# Editing a minibinder against an Imm63 domain protein

The target is an immunity protein 63 domain-containing protein from Weeksellaceae, and the sequence used may be just one of its domains.

Target sequence: MESQKLEIQINELADKIDVPLGLIPKINEANDYAKPFIDVGVGDIFYYVIRECGVEYERILYKDKDELLYRIFKDITFEMVANDELKNRNNHQDFRIILFKKQEELMRLLDDHWGGLIKSENDKYME

The binder is a helical miniprotein of 94 residues.

Starting design: QEEALISLKNLALSFLKLMIELISFKDKNKGSSSESAKKERQKLKERIEALEDRYDKREDSGLLEKIKDNPEAKKNREIIEKLKDELKKELAEN

A model of the two together, with the target as the first chain:
């Protein structure tokens, strides 16, 4: 029930920015090749998990579904914009400007508040 | 084969994230030798080494051998090697 609601929300948001299907995390379906997945725990808690070759590199607890969704789409949008930049990388000095601008644009399409949050986070890298 | 490609791509992305953090560190500290900057530099070095270990384990497991001729795999390996070298060079220039 709760995992079905989360899955619907993820897919609805993903459709807004045309997320490739392979980037959408599975719920309660682990993998061992570094694709993020979500474990739903007892009492409306969630774990954002990254595991590779038997090692859990991340297992982050979220008690707030909105915070979990932000993390999911922060990572999805980063991968989307990074894939484009990595394929067409110029030797220009600061690839971060283009990358962060594109990520903010995607996040604002999902939620204007998320656009503000990611901009604030990314601005810290730029001093 | 698809799993190996996903894993290799995620390694490339992890190296890119470290490059973003290293550039931020260098801009903020500009060669400072304060105790705080030394600690942060050491943490970045340890994170680079950890990612190198992840990459080496993938090589040692033989997983990357299965996709060695895949064009996407070749490109991502080139990206990883370039970022790895850039990270080490940038960290050492202090």
């Amino acid at each position: 029930m709760e995992s079905q609601k989360l899955e619907i929300q993820i897919n609805e948001l993903a459709d807004k920015i045309d997320v490739p299907l392979g980037l959408i995390p599975k719920i309660n379906e682990a993998n061992d090749y570094a694709k993020p997945f979500i474990d739903v725990g007892v009492g409306d808690i969630f774990y954002y998990v990254i595991r590779e070759c038997g090692v859990e590199y991340e297992r982050i607890l979220y008690k707030d579904k909105d915070e979990l969704l932000y993390r999911i789409f922060k990572d999805i949008t980063f991968e989307m914009v990074a894939n484009d930049e990595l394929k067409n990388r110029n030797n220009h000095q600061d690839f971060r400007i283009i990358l962060f601008k594109k990520q903010e644009e995607l996040m604002r399409l999902l939620d204007d508040h998320w656009g503000g949050l990611i901009k604030s986070e990314n601005d810290k890298y730029m001093e | 084969q698809e799993e190996a490609l996903i894993s290799l791509k995620n390694l490339a992305l992890s190296f890119l994230k470290l490059m973003i953090e290293l550039i931020s560190f260098k801009d903020k500290n500009k060669g400072s030798s304060s105790e705080s900057a030394k600690k942060e530099r050491q943490k970045l070095k340890e994170r680079i080494e950890a990612l190198e270990d992840r990459y080496d384990k993938r090589e040692d497991s033989g997983l990357l051998e299965k996709i060695k001729d895949n064009p996407e795999a070749k490109k991502n390996r080139e990206i990883i090697e370039k970022l790895k070298d850039e990270l080490k060079k940038e960290l050492a220039e202090n």

The site includes a hydrophobic patch formed by target Phe78, Leu86, Phe95, Phe100 and Tyr125, with Arg89 and Arg96 nearby. Binder helix 1 crosses this patch from target Tyr33, while helix 2 faces target Glu52 and Tyr57, and helix 4 meets target Leu86 to Arg89.

Every structure and binding outcome here is a computer prediction, not a measurement. Edits always refer to the binder, and each design is made from and compared with the best so far, called the working design.

## D27V, R54K and E86L

Binder Asp27, Arg54 and Glu86 form salt bridges with target Arg96, Glu52 and Arg89, respectively, and Arg54 also rests against target Tyr57. Predicted affinity decreases sharply, and the binder finds no reliable placement. Valine and leucine cannot pair with the arginines, and lysine lacks arginine's flat guanidinium group, so all three pairings may suffer.

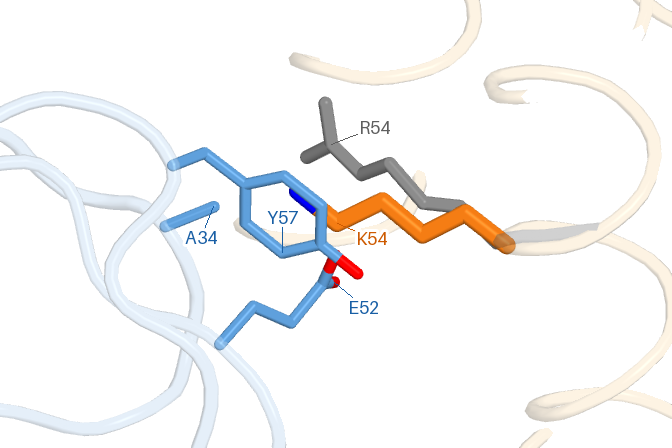
R54K near target Ala34, Glu52 and Tyr57, with the variant laid onto the earlier pose; in the close-ups, old side chains are gray, new ones orange and target residues blue. In every panel, a dashed line is a polar contact in that particular model; only those that persist from model to model count as bonds in the text.

## E3F and L13F

In helix 1, Glu3 lies against target Tyr33 and Leu13 against target Glu79. The pair of edits is predicted to be damaging. Phe3 keeps the tyrosine contact, and Phe13 extends to target Ala82, Asn83 and Leu86, while binder Leu16 trades target Phe78 for Ala82. The larger ring at 13 may disturb neighboring packing, though either edit could be responsible.

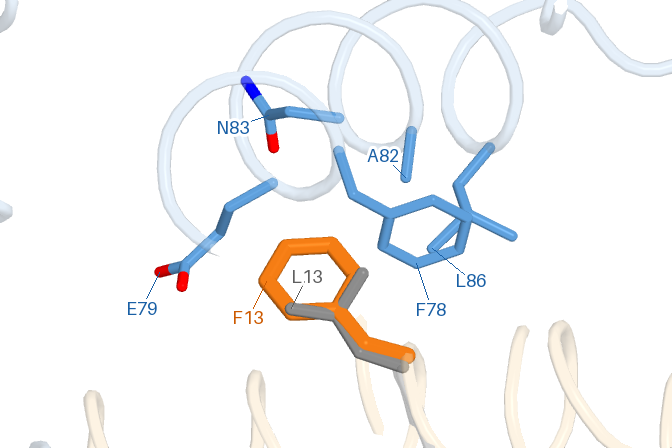
L13F with target Phe78, Glu79, Ala82, Asn83 and Leu86.

## L13V, S24M and E86H

Binder Leu13 touches target Glu79, Ser24 sits against target Tyr125 and hydrogen-bonds to its backbone, and Glu86 pairs with target Arg89. Predicted affinity falls steeply, with no trustworthy pose to inspect. Plausible costs include valine's shorter reach, the lost serine hydroxyl and the missing negative charge opposite Arg89.

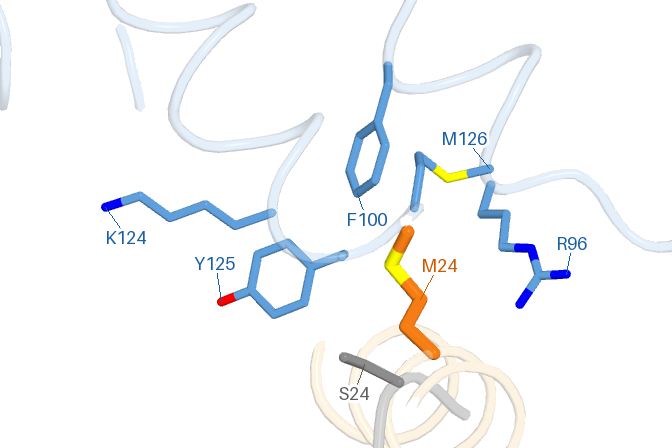
S24M with target Arg96, Phe100, Lys124, Tyr125 and Met126.

## L16R and R58E

Binder Leu16 nestles among target Phe78, Leu86 and Phe95. Arg58, in helix 2, contacts target Cys53 and forms a salt bridge with Glu52. These edits are predicted to be severely damaging, and the binding mode becomes uncertain. Arg16 would bring a charge into a hydrophobic patch, and Glu58 would face another acid; either could explain the loss.

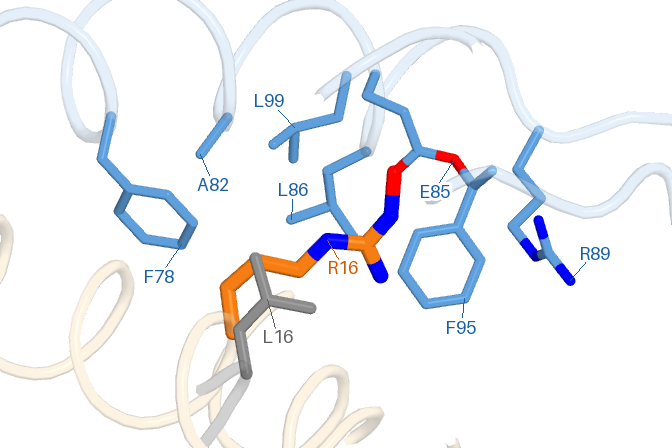
L16R with target Phe78, Leu86, Phe95 and their neighbors.

## I20V, R54N and R58Y

Binder Ile20 fits among target Phe78, Phe95, Arg96, Phe100 and Tyr125. Arg54 and Arg58 both pair with target Glu52, also touching Tyr57 and Cys53, respectively. The result is a large decrease in predicted affinity.

Val20 falls short of Tyr125, Asn54 touches only Cys53, and Tyr58 makes no lasting contact. The binder shifts, and its Glu3 and Ser7 leave target Tyr33. Ser7 also loses its hydrogen bond to Glu52, so stripping that acid of its partners probably contributes.

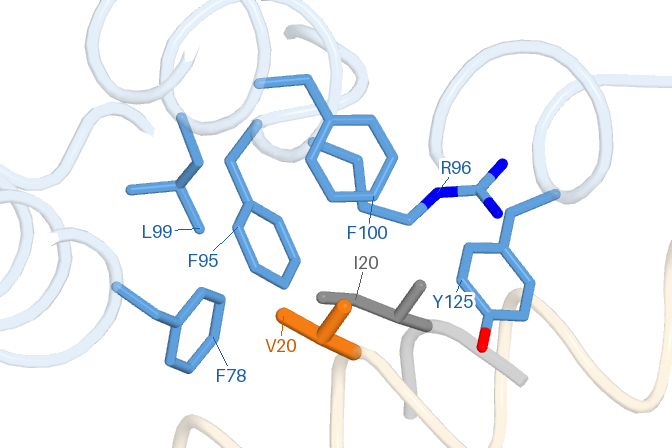
I20V with target Phe78, Phe95, Arg96, Leu99, Phe100 and Tyr125.

## I6V, I23W and R58G

Binder Ile6 leans on target Tyr33, Ile23 on target Phe95 and Arg96, and Arg58 on target Glu52 and Cys53. Together the edits are predicted to be highly damaging. Val6 and Trp23 preserve the old contacts, with Trp23 adding target Asp94, but Gly58 loses touch with the target. Glycine may also destabilize helix 2, although its effect cannot be separated from the others.

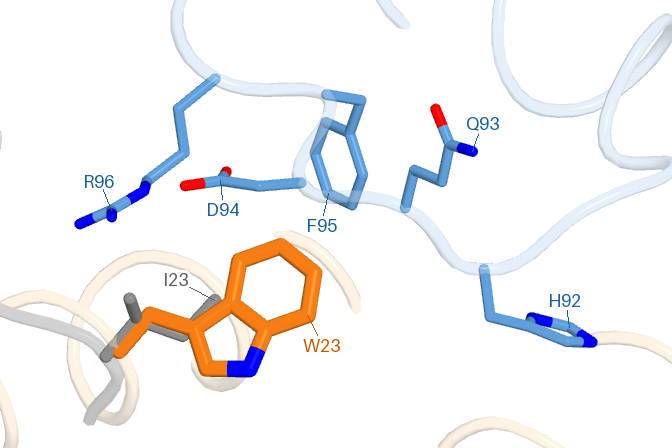
I23W with target His92, Gln93, Asp94, Phe95 and Arg96.

## S24W and R58H

Binder Ser24 hydrogen-bonds to the backbone of target Tyr125, and Arg58 supplies a salt bridge to target Glu52. Predicted affinity drops a long way. Trp24 stays against Tyr125 but bonds to the backbone of target Lys124 instead, His58 makes a hydrogen bond to Glu52, and binder Met19 loses target Phe95. The bulky indole may unsettle this end of helix 1, and histidine is probably a weaker partner for the acid.

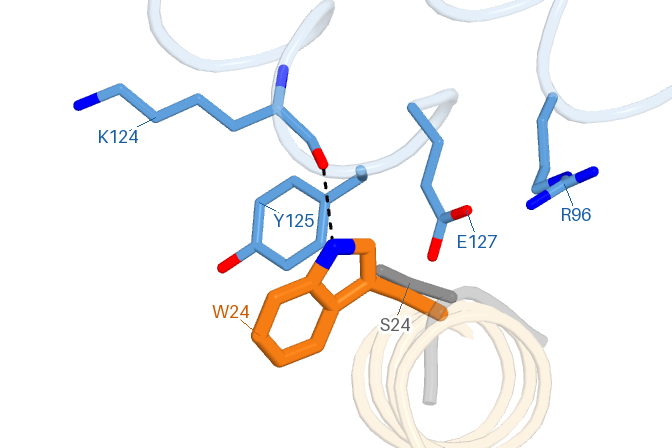
S24W with target Arg96, Lys124, Tyr125 and Glu127.

## K57R and R58L

Binder Lys57 has no consistent target contact, while its neighbor Arg58 engages target Glu52 and Cys53. Predicted affinity increases, and this becomes the working design.

Arg57 lies along target Cys53 and Val55 and hydrogen-bonds to Tyr57, whereas Leu58 only grazes the surface. Binder Ser7 gains a hydrogen bond to the backbone of target Tyr33. The salt bridge from position 58 is thus dispensable here, perhaps because Arg57 compensates and Arg54 still pairs with Glu52.

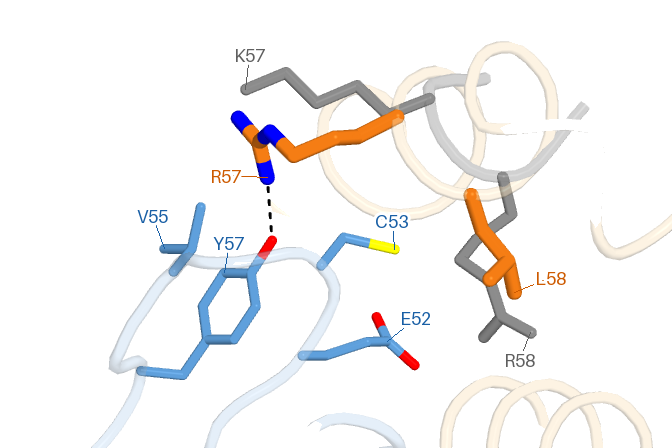
K57R and R58L with target Glu52, Cys53, Val55 and Tyr57.

## E3P, I79V and K84I

Binder Glu3 touches target Tyr33. In helix 4, Ile79 touches target Leu86, and Lys84 has no stable contact. The combination is predicted to be advantageous, and all three edits join K57R and R58L in the working design.

The edited positions keep the same partners, but their surroundings change: binder Ile6 reaches target Lys35, Lys9 reaches target Leu86, and Ser7 adds a backbone-to-backbone hydrogen bond with Tyr33. Proline suits the first turn of a helix and may help seat it, though no edit is tested alone.

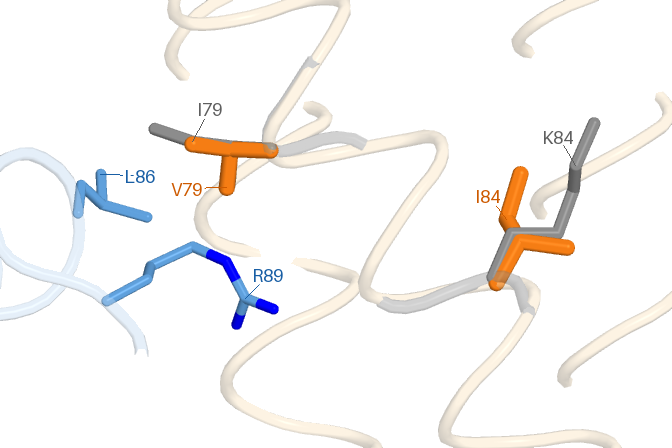
I79V and K84I with target Leu86 and Arg89.

## Q1V, S7A and E86L

Binder Gln1 brushes target Gly22, Ser7 hydrogen-bonds to target Glu52 and the Tyr33 backbone, and Glu86 pairs with target Arg89. Predicted affinity decreases greatly. Ala7 retains only packing against Tyr33, while Val1 and Leu86 make no steady contacts. Removing the serine hydrogen bonds and the salt bridge is the likeliest cause.

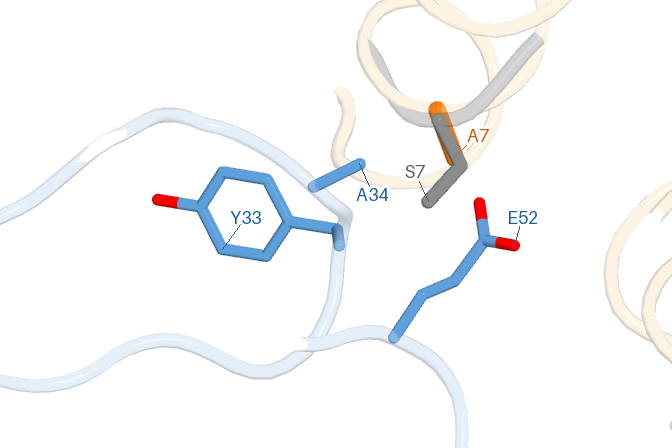
S7A with target Tyr33, Ala34 and Glu52.

## R41K, K75Q and K82D

Binder Arg41 has no regular target partner, Lys75 rests on target Lys87 and bonds to its backbone, and Lys82 skims target Arg89. The edits are predicted to be tolerated, with no clear gain, and are not kept. Gln75 retains the packing without the hydrogen bond, which suggests that bond matters little. Lys41 stays unengaged, and Asp82 may be too marginal a contact to profit from Arg89's opposite charge.

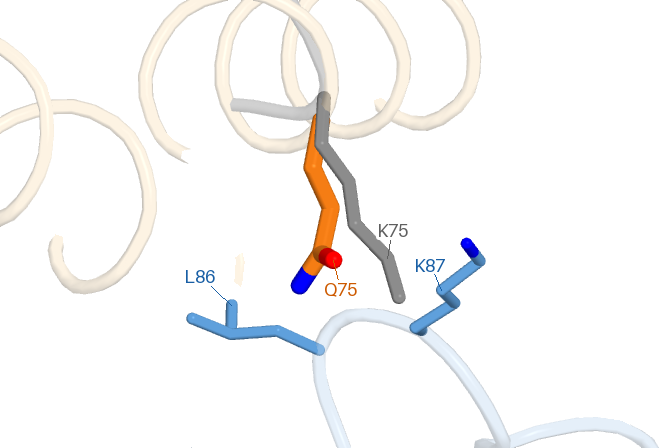
K75Q with target Leu86 and Lys87.

## K9H and I23N

Binder Lys9 now forms a salt bridge with target Glu79, hydrogen-bonds to Asn83 and touches Leu86. Ile23 covers target Phe95 and Arg96. Predicted affinity hardly moves, and the working design stands. His9 hydrogen-bonds to both Glu79 and Asn83, apparently an adequate substitute. Asn23 keeps only Arg96, suggesting that position 23 need not be hydrophobic.

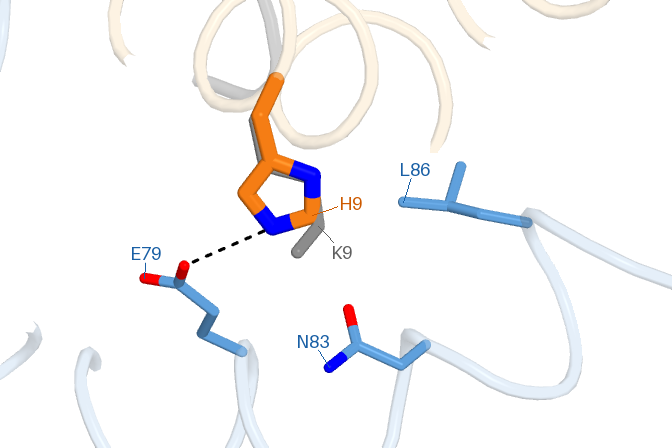
K9H with target Glu79, Asn83 and Leu86.

## N10A and L83M

Binder Asn10 contacts target Ala34 and hydrogen-bonds to its backbone, while Leu83 lies against target Arg89. Both edits are predicted to be tolerated together, but are not adopted. Ala10 only grazes Ala34, and Met83 preserves the arginine contact. The asparagine's bond seems expendable, perhaps because Ser7 already holds the same target loop.

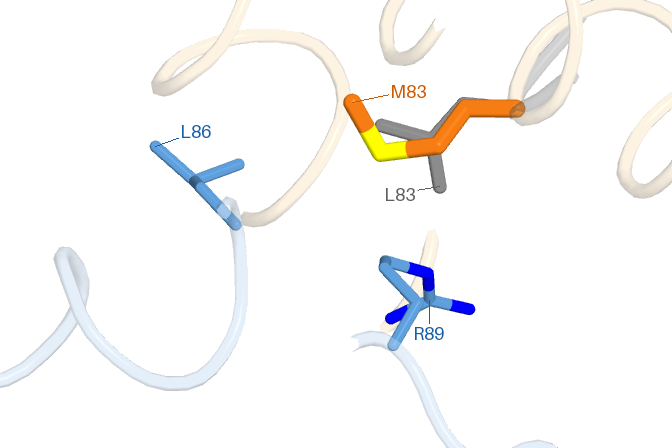
L83M with target Leu86 and Arg89.

## Q1H and D27E

Binder Gln1 makes only a glancing contact with target Gly22, and Asp27 pairs with target Arg96. Predicted affinity is essentially unchanged, so neither edit is retained. His1 has no settled contact, and Glu27 maintains the salt bridge. The flexible arginine can probably accommodate either length of acid.

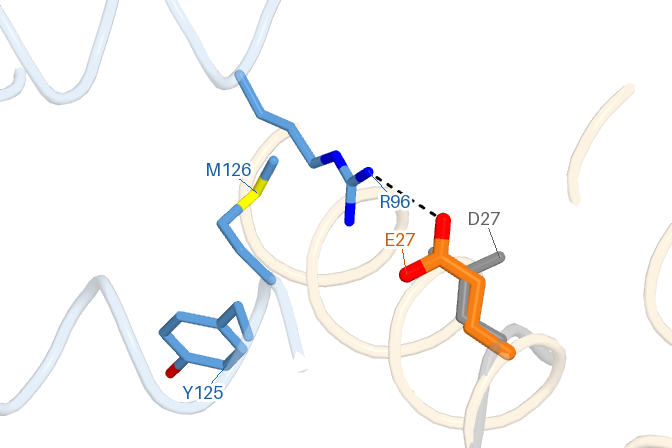
D27E with target Arg96, Tyr125 and Met126.

## P3Y and K82F

Binder Pro3 sits against target Tyr33, and Lys82 lightly touches target Arg89. This pair is predicted to be very damaging. Tyr3 still meets Tyr33, and Phe82 brushes target Asn91, but the contacts that binder Ile6, Ser7 and Lys9 gained when Pro3 arrived all disappear. That supports a role for proline in seating helix 1, without clearing Phe82.

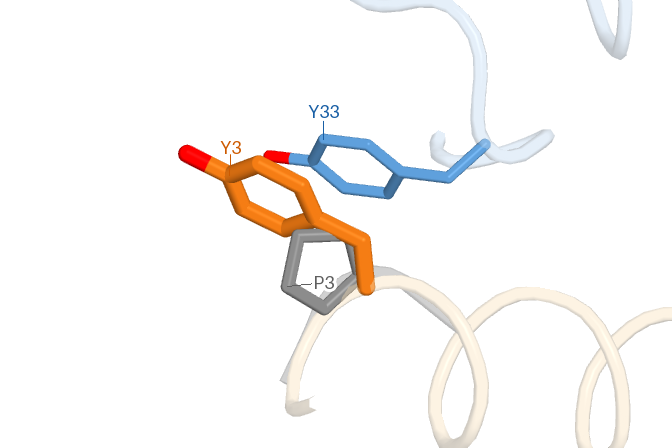
P3Y with target Tyr33.

## I6T and K75Q

Binder Ile6 contacts target Tyr33 and Lys35, and Lys75 packs and hydrogen-bonds at target Lys87. Predicted affinity holds about level, leaving the working design as it is. Thr6, branched like isoleucine, keeps both partners, so shape may matter more than hydrophobicity there. Gln75 again gives up its hydrogen bond at no evident cost.

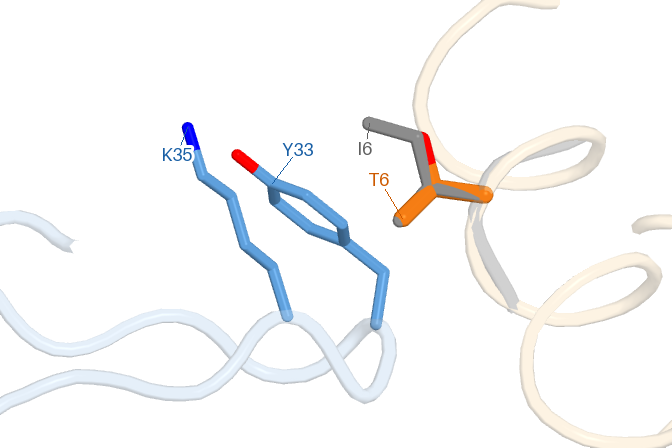
I6T with target Tyr33 and Lys35.

## R54M and E86W

Binder Arg54 pairs with target Glu52 beside Tyr57, and Glu86 pairs with target Arg89. A steep decrease in predicted affinity follows, and no dependable pose emerges. Neither replacement carries a charge, so the loss of one or both salt bridges is the probable explanation.

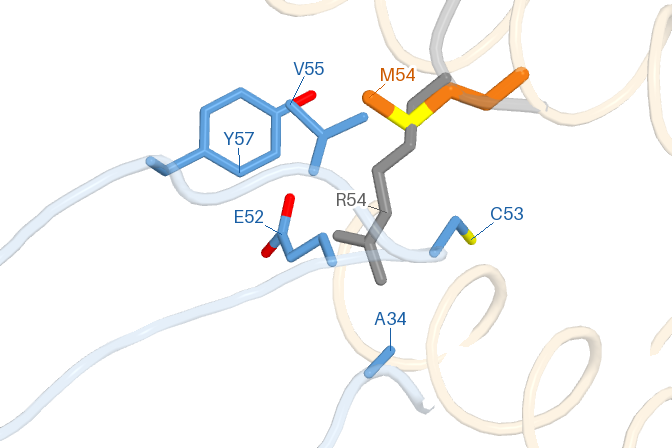
R54M with target Ala34, Glu52, Cys53, Val55 and Tyr57.

## The final design and what the target wants

The best design carries E3P, K57R, R58L, I79V and K84I. Its predicted affinity exceeds that of the start, and its interface is modelled with confidence.

Final design: QEPALISLKNLALSFLKLMIELISFKDKNKGSSSESAKKERQKLKERIEALEDRYDRLEDSGLLEKIKDNPEAKKNREVIEKLIDELKKELAEN

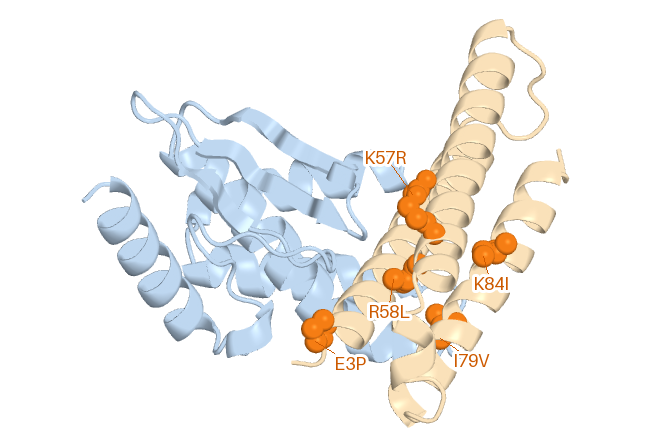
The final complex, with the target pale blue, the binder pale orange and side chains that differ from the start as orange spheres.

The predictions favor a hydrophobic face on helix 1, with binder Leu13, Leu16, Met19 and Ile20 covering the patch around target Phe78, Leu86 and Phe95. Small hydrogen-bonding side chains flank it: binder Ser7 at target Tyr33 and Glu52, and Ser24 at target Tyr125. Proline is the favored choice at position 3.

They also favor complementary charges, with binder Arg54 opposite target Glu52, either acid at 27 opposite Arg96, and Glu86 opposite Arg89. Every design that replaces Arg54 or Glu86 is predicted to bind far more weakly. Arg57 with Leu58 suits the target strand bearing Val55 and Tyr57, and is the only context in which replacing Arg58 helps.

Binder positions 1, 6, 9, 10, 23, 41, 75, 82 and 83 each accept at least one substitution. The predictions argue against a charge at 16, trimming Ile20, and added bulk at 3, 13, 23, 24 or 82, even where it adds contacts. Because every design combines edits, these preferences for individual positions remain inferences.